Target, Immunity protein 63 domain-containing protein from Eubacteriales (possibly a single domain): MEVKILETDELKNEMECQINSVLPDLSLNNINFSIGTDNSPEGIYIYMQNDMYHYVITEKGKVCIHRQINTEEEVLWIILNEILFQVALDYAIQNRIPGKDFRRKLFEKEIELFSKFGVNFGRRKDEEINEILKRRPYNDK

Starting design, a 69-residue minibinder: DEDELEEEFEKFLKKLSRSKKFTFRSMRRRIKKAFKKIKKLSKNKKKSKKYNKELLKDVIEVFKDFVED

A model of the two together, with the target as the first chain:
Amino acid sequence: MEVKILETDELKNEMECQINSVLPDLSLNNINFSIGTDNSPEGIYIYMQNDMYHYVITEKGKVCIHRQINTEEEVLWIILNEILFQVALDYAIQNRIPGKDFRRKLFEKEIELFSKFGVNFGRRKDEEINEILKRRPYNDK
Amino acid sequence: DEDELEEEFEKFLKKLSRSKKFTFRSMRRRIKKAFKKIKKLSKNKKKSKKYNKELLKDVIEVFKDFVED
């Protein structure tokens, strides 16, 4: 099957559509859908170039992260990690219980939010969290 | 209160800036956002100074989970 690679503006519209159909209040305003290079303003850049999606983070006039991405699904995953992590962190901060591991609220909310976008996203986030917990199990104290 | 939280946060950021691990740099924006949230909560004074310091430590610890090695 052929998978069409979207131009940057089309990619932006598709990502906004998919995300807002699930969680209407989320904003992608913290992501620049344009080419990011050295001397670009500090930020996160997602764009299509040479039949490939690119994820770039700049800091202090330099490219710090540059990942090449083949699929819209992986672009969506990256965007969701930028946005949903912050939503889950805000929830955990607001619902912190002294004496309980802070990460319980954070991780439970992350799995809930990612699952809204698809069973595979929820499962992938749960697997990432389980790897973290193998190294650092919950510690309520 | 607010000054102590900001001092603790700046110490953490200086530790990170000395790290040669590229992964932690990619989370800089998230860490700053988290601190702004905690600073706002601290200004409301609904929680003690100790609570807010422990909250900051909890949040900082979350970001350490993303450092490989």
């Amino acid at each position: 099957m052929e998978v069409k690679i979207l131009e940057t503006d089309e990619l932006k519209n598709e990502m906004e559509c998919q995300i807002n159909s699930v969680l209407p209040d989320l904003s992608l305003n913290n992501i620049n859908f344009s080419i990011g290079t050295d001397n670009s303003p500090e930020g996160i850049y997602i764009y299509m170039q040479n039949d490939m999606y690119h994820y770039v983070i700049t800091e202090k006039g330099k490219v710090c992260i540059h990942r090449q991405i083949n699929t819209e699904e992986e672009v969506l995953w990256i965007i969701l990690n930028e946005i949903l992590f912050q939503v889950a962190l805000d929830y955990a901060i607001q619902n912190r219980i002294p004496g309980k591991d802070f990460r319980r609220k954070l991780f439970e909310k992350e799995i809930e939010l990612f699952s809204k976008f698809g069973v595979n996203f929820g499962r992938r986030k749960d697997e990432e969290i389980n790897e973290i917990l193998k190294r650092r199990p919950y510690n309520d104290k | 209160d607010e000054d102590e939280l900001e001092e603790e946060f700046e110490k953490f950021l200086k530790k990170l800036s000395r790290s040669k691990k590229f992964t932690f740099r990619s989370m800089r924006r998230r860490i700053k956002k988290a601190f702004k949230k905690i600073k706002k909560l601290s200004k409301n004074k609904k929680k003690s100074k100790k609570y807010n310091k422990e909250l900051l430590k909890d949040v900082i610890e979350v970001f350490k989970d993303f450092v490989e090695d």

The site ran from target strand residue E59, across a helical face bearing E82, F85, I93 and F102, to the basic residues R96, R103 and R136. The binder met it mainly through helices 2 and 3. All structures and binding outcomes here were predicted by computer, not measured. Each trial started from the running best, initially the starting design, and its changes were kept only if predicted binding improved.

## Trial 1

F22L+E54R+E61H replaced a loop residue resting on target I65 and two helix 3 glutamates paired with target R96 and R136. Given these changes, the variant was expected to equal the running best in binding. L22 only grazed target C64 and I65, R54 lay against the like-charged target R96, and H61 had no stable partner. The original contacts appeared dispensable.

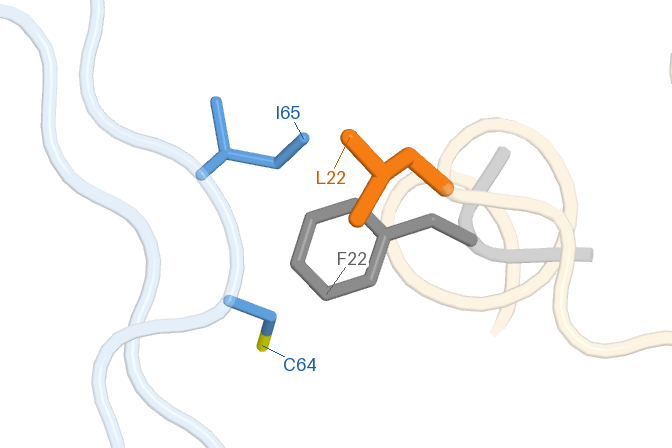
F22L near target C64 and I65, with the old side chain gray, the new one orange and target residues blue. Each close-up shows one of several predicted models, with close polar atoms joined by dashes; some don't hold up in repeat predictions, and the text doesn't count them.

## Trial 2

In R25A+R30N+E68I, binder R25 had paired with target E59, while E68 had no stable partner. Binder R30, in helix 2, had bridged to target E82, hydrogen-bonded to the N81 backbone and rested on F85. With these changes in place, predicted binding stayed level. A25 touched target I57, and I68 remained free. N30 kept target F85 and hydrogen-bonded to Q86, perhaps offsetting the lost salt bridges.

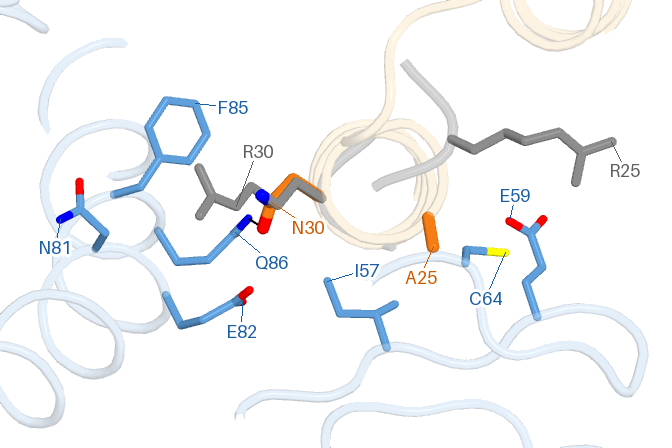
R30N and R25A with target I57, E59, E82, F85 and Q86.

## Trial 3

R30Q+Y51D+D65E altered binder R30 and two helix 3 residues. Y51 had lain on target R96 and P98, while D65 had paired with target R103 and R136 and contacted I132 and R135. The resulting complex was predicted to be looser than with the running best. Q30 stayed against target F85 and E65 still paired with target R103, but D51 only brushed target R96. Losing the aromatic ring was one plausible cause.

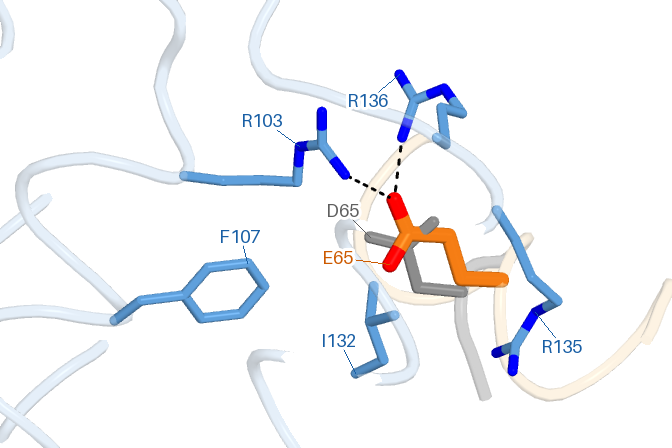
D65E among target R103, I132, R135 and R136.

## Trial 4

R30K+K37R+K64R exchanged basic residues: R30 at target E82 and F85, K37 against target D90, and K64 grazing target R136. The variant was expected to match the running best. K30 lay on target E82 and F85 without a salt bridge, R37 moved onto target I93, and R64 had no lasting contact. Arginine's polar bonds at position 30 again seemed nonessential.

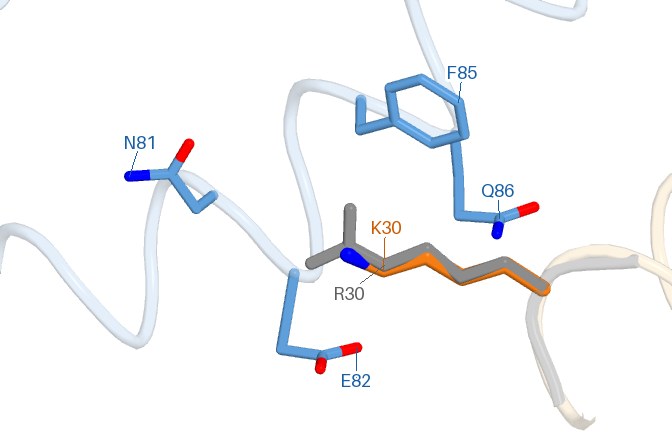
R30K beside target N81, E82, F85 and Q86.

## Trial 5

F22L+R28K+E54H affected the binder's contact with target I65 and its salt bridges to target E59 and R96, respectively. Modelled binding held steady. K28 preserved the pairing with target E59, though near the like-charged K60, while L22 and H54 made only glancing contacts. A new salt bridge from binder R29 to target E82 may have compensated.

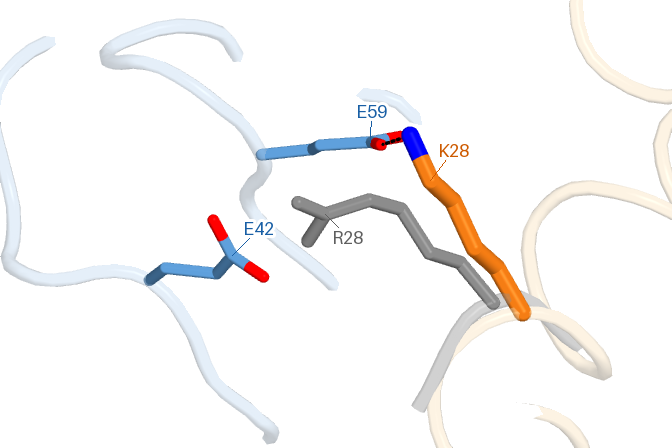
R28K near target E42 and E59.

## Trial 6

R30S+A34K+K37E lay along helix 2, where R30 had engaged target E82 and F85, A34 had skimmed target L89, and K37 had rested on target D90. The complex was predicted to be looser than with the running best. K34 reached target Q86, L89, D90 and I93, but S30 kept only a hydrogen bond to target Q86, and binder L55 left target F102. E37 placed an acid beside target D90, so repulsion may have added to the lost packing.

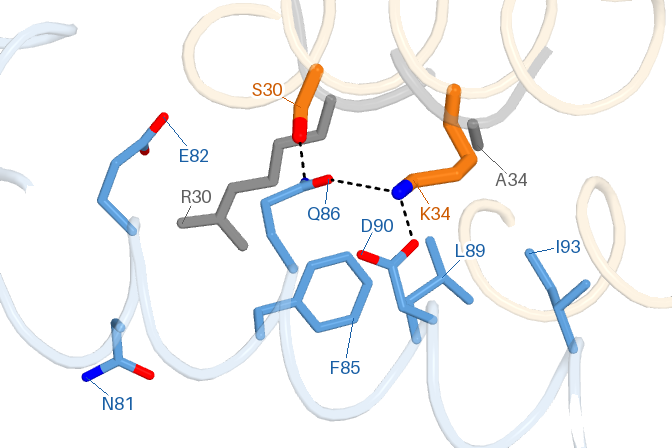
R30S and A34K along target E82, F85, Q86, L89, D90 and I93.

## Trial 7

In K33L+V62R+F63Y, K33 had touched target Q86. In helix 3, V62 had nestled among target F85, F102 and L106, with F63 also on target F85. The variant was expected to fall far short of the running best. L33 and Y63 kept their partners, whereas R62 left both phenylalanines and paired with target E110. That salt bridge was probably a poor exchange for a snug nonpolar fit.

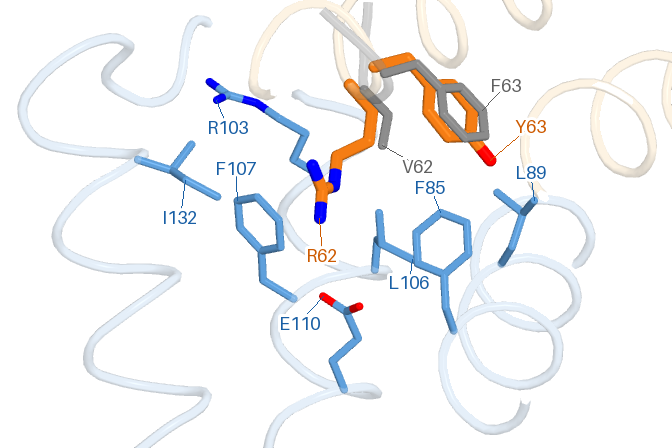
V62R and F63Y with target F85, R103, L106, F107 and E110.

## Trial 8

R28L+L55E+E68L replaced a partner of target E59, a helix 3 leucine set against target I93, R96 and F102, and a free glutamate. With these changes, predicted binding fell sharply. No reliable binding arrangement emerged, so new contacts could not be assigned. The cost of burying a charge at position 55 was a likely, though unisolated, cause.

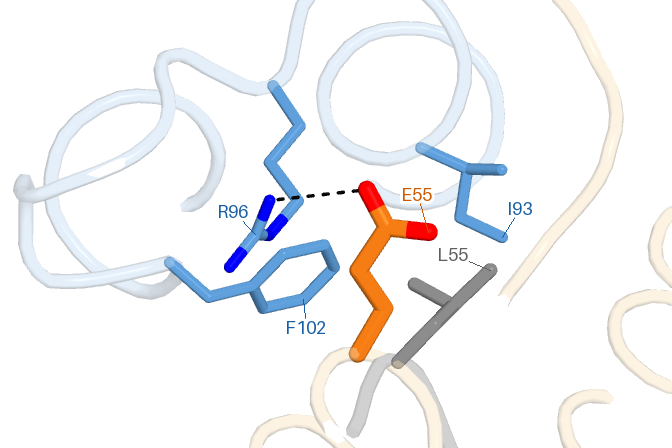
L55E with target I93, R96 and F102.

## Trial 9

R30A+Y51A+D65L removed side chains that had engaged target E82 and F85, R96 and P98, and R103 and R136, respectively. The modelled complex was looser than with the running best. A30 only skimmed target Q86 and L89, A51 lost contact, and L65 leaned on target R136 without charge pairing. A new salt bridge from binder E68 to target R136 apparently could not cover these losses.

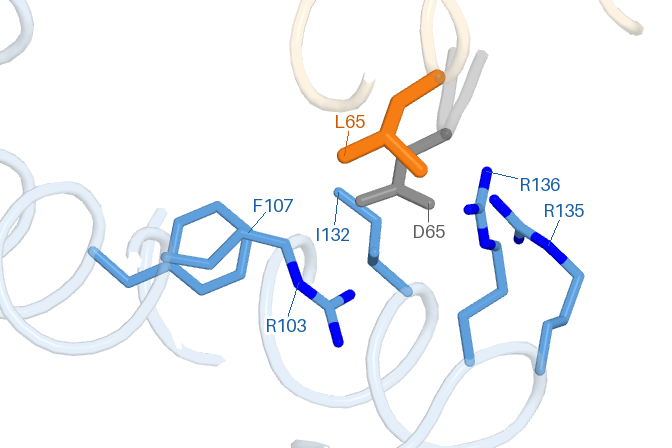
D65L near target R103, I132, R135 and R136.

## Trial 10

S26R+L41V+N44E altered helix 2, where S26 had grazed target I57 and I65, L41 had grazed target I93, and N44 had no stable partner. The variant was expected to surpass the running best, and it took that place. R26 lay on target I57 and paired with E82, V41 packed against target I93 and Q94, and E44 stayed free. Binder I38 also settled onto target I93, and binder K37 hydrogen-bonded to target Q94. Closer seating of helix 2 probably outweighed the salt bridges lost by binder R28 and E61.

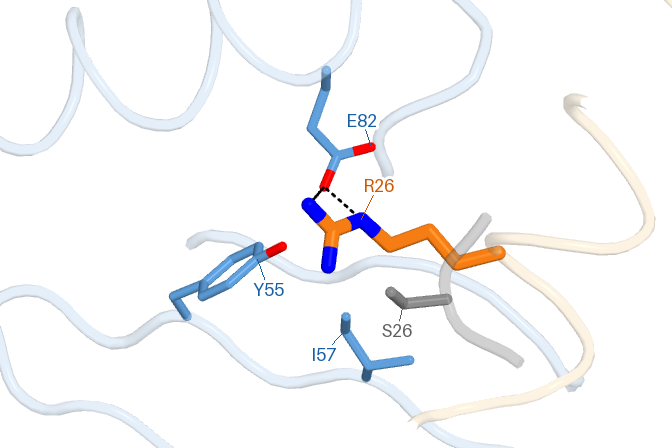
S26R near target Y55, I57 and E82, with the old binder laid onto the new pose.

## Trial 11

In R25S+R26P+E54D, R25 had rested on target E59, R26 had engaged target I57 and E82, and E54 had paired with target R96. Predicted binding stayed level. P26 kept only target I57, and D54 scarcely reached target R96. S25 hydrogen-bonded to target E59, and binder R28 regained its salt bridge there. These gains may have compensated, but the R26 salt bridge did not appear essential.

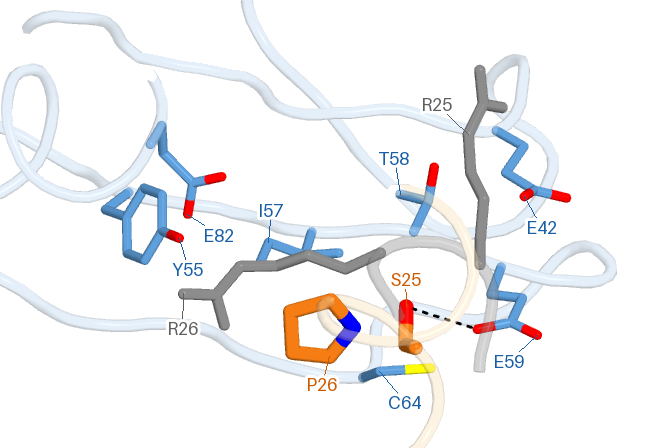
R25S and R26P with target I57, E59 and E82.

## Trial 12

R29I+Y51F+E54D replaced an arginine brushing target I44, the tyrosine on target R96 and P98, and the glutamate paired with target R96. The complex was predicted to be no different in strength from that of the running best. I29 made no lasting contact and D54 very little, while F51 kept both of the tyrosine's partners. This suggested that the ring mattered more than its hydroxyl.

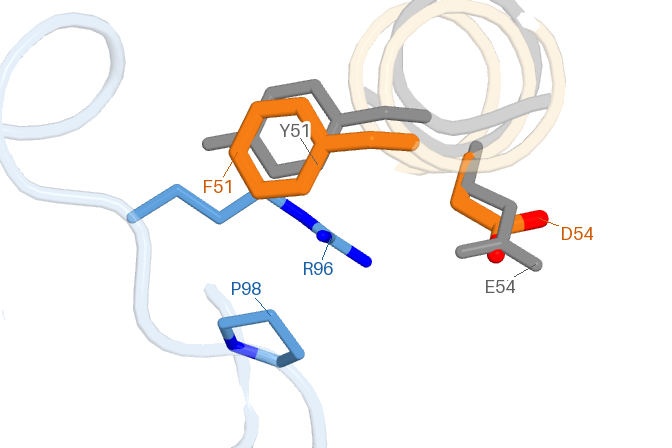
Y51F and E54D beside target R96 and P98.

## Trial 13

In A34L+E54P+V59G, A34 had skimmed target Q86, L89 and I93, E54 had paired with target R96, and V59 had packed against target I93 and F102. The variant was expected to bind far more weakly than the running best. The binder adopted a different pose, with L34 free, P54 making a backbone hydrogen bond to target R96, and G59 hardly touching target F102. Proline and glycine both tend to destabilize helices, which may have compounded the lost packing.

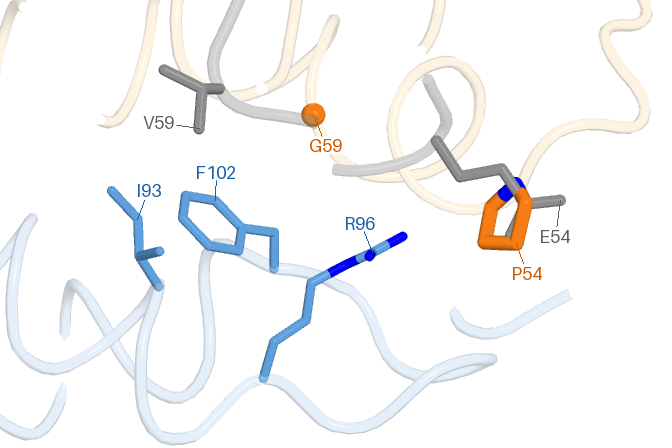
V59G and E54P with target I93, R96 and F102.

## Trial 14

R25M+I38T+E54D affected contacts with target E59, I93 and R96, respectively. With these changes, computed binding fell. M25 shifted to target C64, T38 and D54 kept only faint contacts, and binder K37 and V41 lost target Q94. Because E54D had been tolerated earlier, the smaller, more polar T38 was a plausible cause, although M25 could not be excluded.

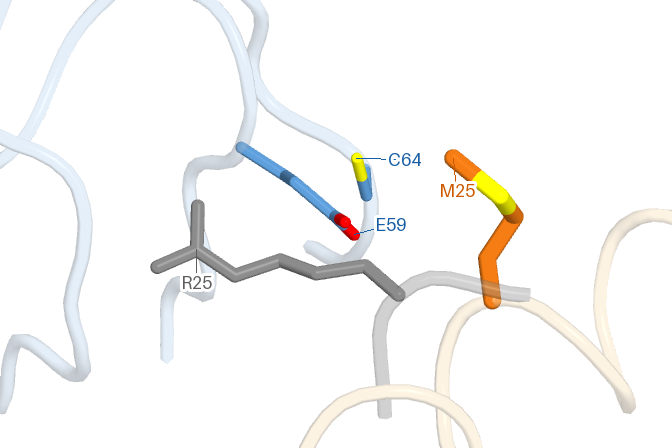
R25M near target E59 and C64, with the old binder laid onto the new pose.

## Trial 15

In F24P+K45Q+D65E, loop residue F24 had no stable partner, K45 in helix 2 had hydrogen-bonded to the target Q94 backbone, and D65 had paired with target R103 and R136. The complex was predicted to be tighter, and the variant became the running best. P24 brushed target E59, Q45 kept the hydrogen bond, and E65 paired only with target R136. Binder R26 gained target I44, and binder R30 bonded to the target E82 backbone. These contacts did not clearly explain the gain, though proline may have stiffened the loop. D65E's success here also made it a less likely culprit in trial 3.

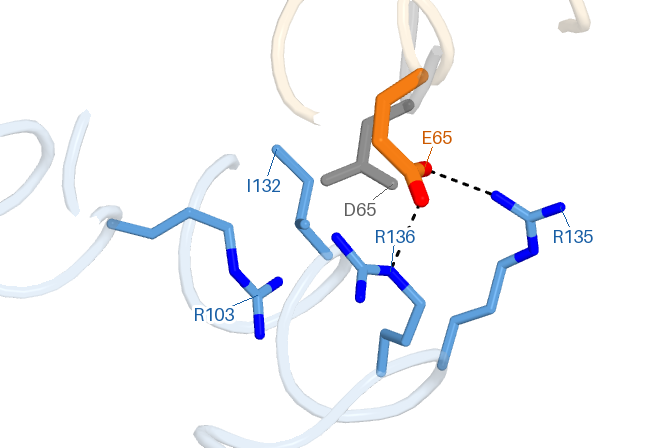
D65E with target R103, I132, R135 and R136.

## Trial 16

L55F+V59A+D69M replaced both helix 3 residues lying on target I93 and F102, along with a terminal aspartate paired with target R135. The variant was expected to fall well below the running best. F55 kept the leucine's partners, but A59 scarcely reached target F102 and M69 was free. Helix 2 also lost contacts with target I57, Q86 and Q94. As in trial 13, shrinking V59 probably left a gap, and the bulkier F55 may have shifted the fit.

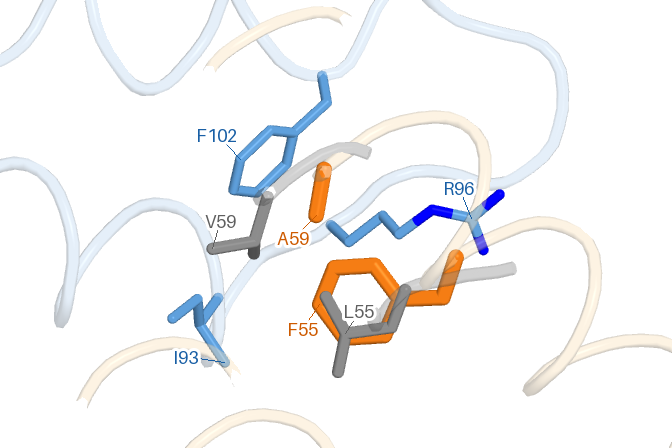
L55F and V59A against target I93, R96 and F102.

## Trial 17

In K37E+I38Y+E54I, K37 had contacted target D90, I93 and Q94, I38 had rested on target I93, and E54 had paired with target R96. Predicted binding dropped. E37 kept its contacts but brought negative charge to target D90, Y38 only grazed target I93, and I54 leaned on target R96. Repulsion, as in trial 6, and a poor fit of the large ring were both plausible causes.

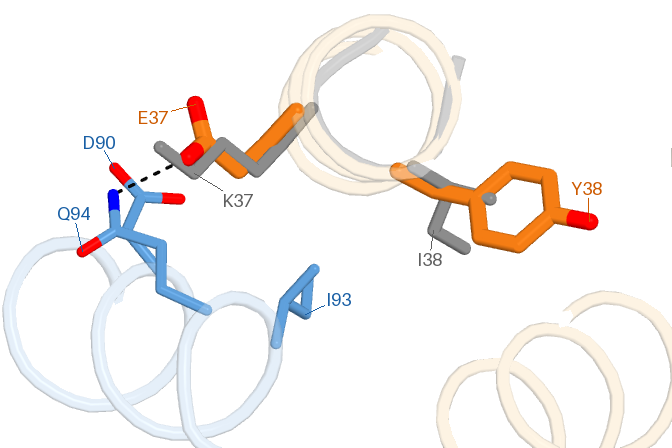
K37E and I38Y beside target D90, I93 and Q94.

## Trial 18

K33Y+K37Q+E65K altered the residues at target Q86, at target D90, I93 and Q94, and at target R136, respectively. The modelled complex was looser than with the running best. Y33 added a hydrogen bond to target D90, but Q37 lost target I93 and Q94, and K65 faced the like-charged target R136. The lost packing and reversed charge probably outweighed the new bond.

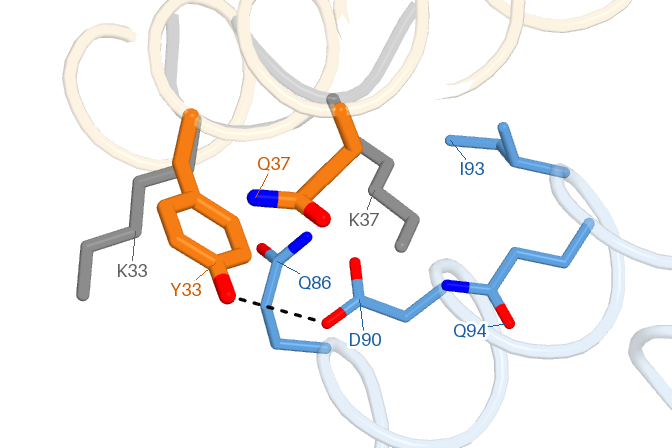
K37Q and K33Y with target Q86, D90, I93 and Q94.

## Trial 19

Q45G+E54Q+E65L replaced a hydrogen-bond partner of the target Q94 backbone and the acids paired with target R96 and R136. The variant was expected to fall short of the running best. G45 lost contact, while Q54 and L65 touched their target arginines without salt bridges. Since position 54 had tolerated losing its charge, the changes at 45 and 65 were the likelier causes.

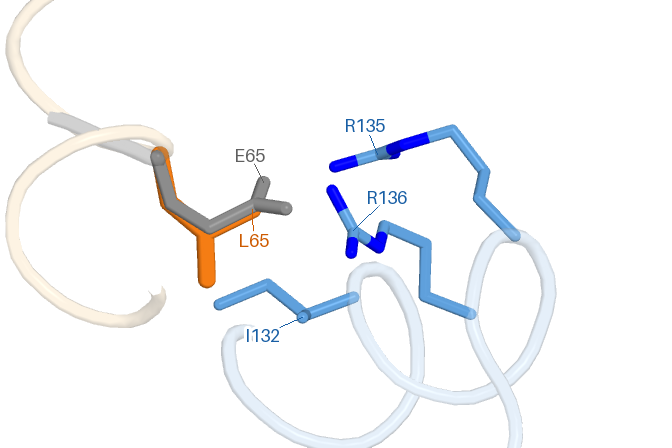
E65L near target I132, R135 and R136.

## The final design and what the target favored

The best design came from trial 15, carried F24P+S26R+L41V+N44E+K45Q+D65E, and was predicted to bind far better than the start, with a confidently modelled interface.

Final sequence: DEDELEEEFEKFLKKLSRSKKFTPRRMRRRIKKAFKKIKKVSKEQKKSKKYNKELLKDVIEVFKEFVED

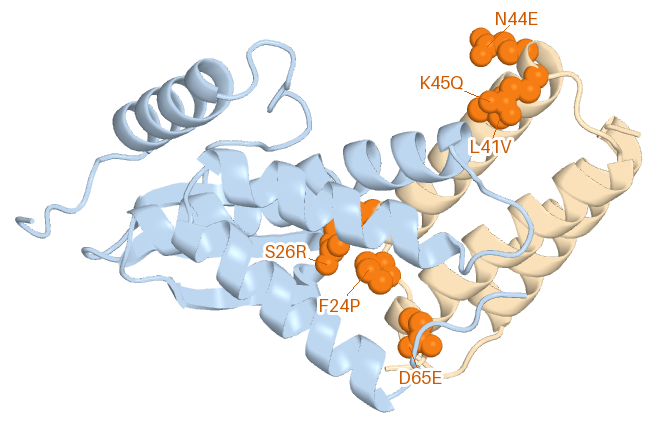
The whole final complex, with the target pale blue, the binder pale orange and side chains that differ from the start as orange spheres.

Because changes came in groups, the role of each position remained an inference. The predictions favored an aliphatic core of binder L55, V59 and V62 against target F85, I93, F102 and L106, flanked by binder F63 and F66 on target F85. They also favored branched nonpolar residues at binder 38 and 41 over target I93, and an aromatic ring at 51 over target R96 and P98.

Around this core, they favored a basic residue at binder 37 near target D90, an acid at 65 near target R136, and a hydrogen-bonding side chain at 45. Binder R26 and R30 suited target E82, although both could be replaced in some combinations, and position 54 was permissive. Binder D58, paired with target R96, was never varied. The predictions argued against charge at binder 55 or 62, a smaller residue at 59, loss of the ring at 51, and like charges facing target D90 or R136.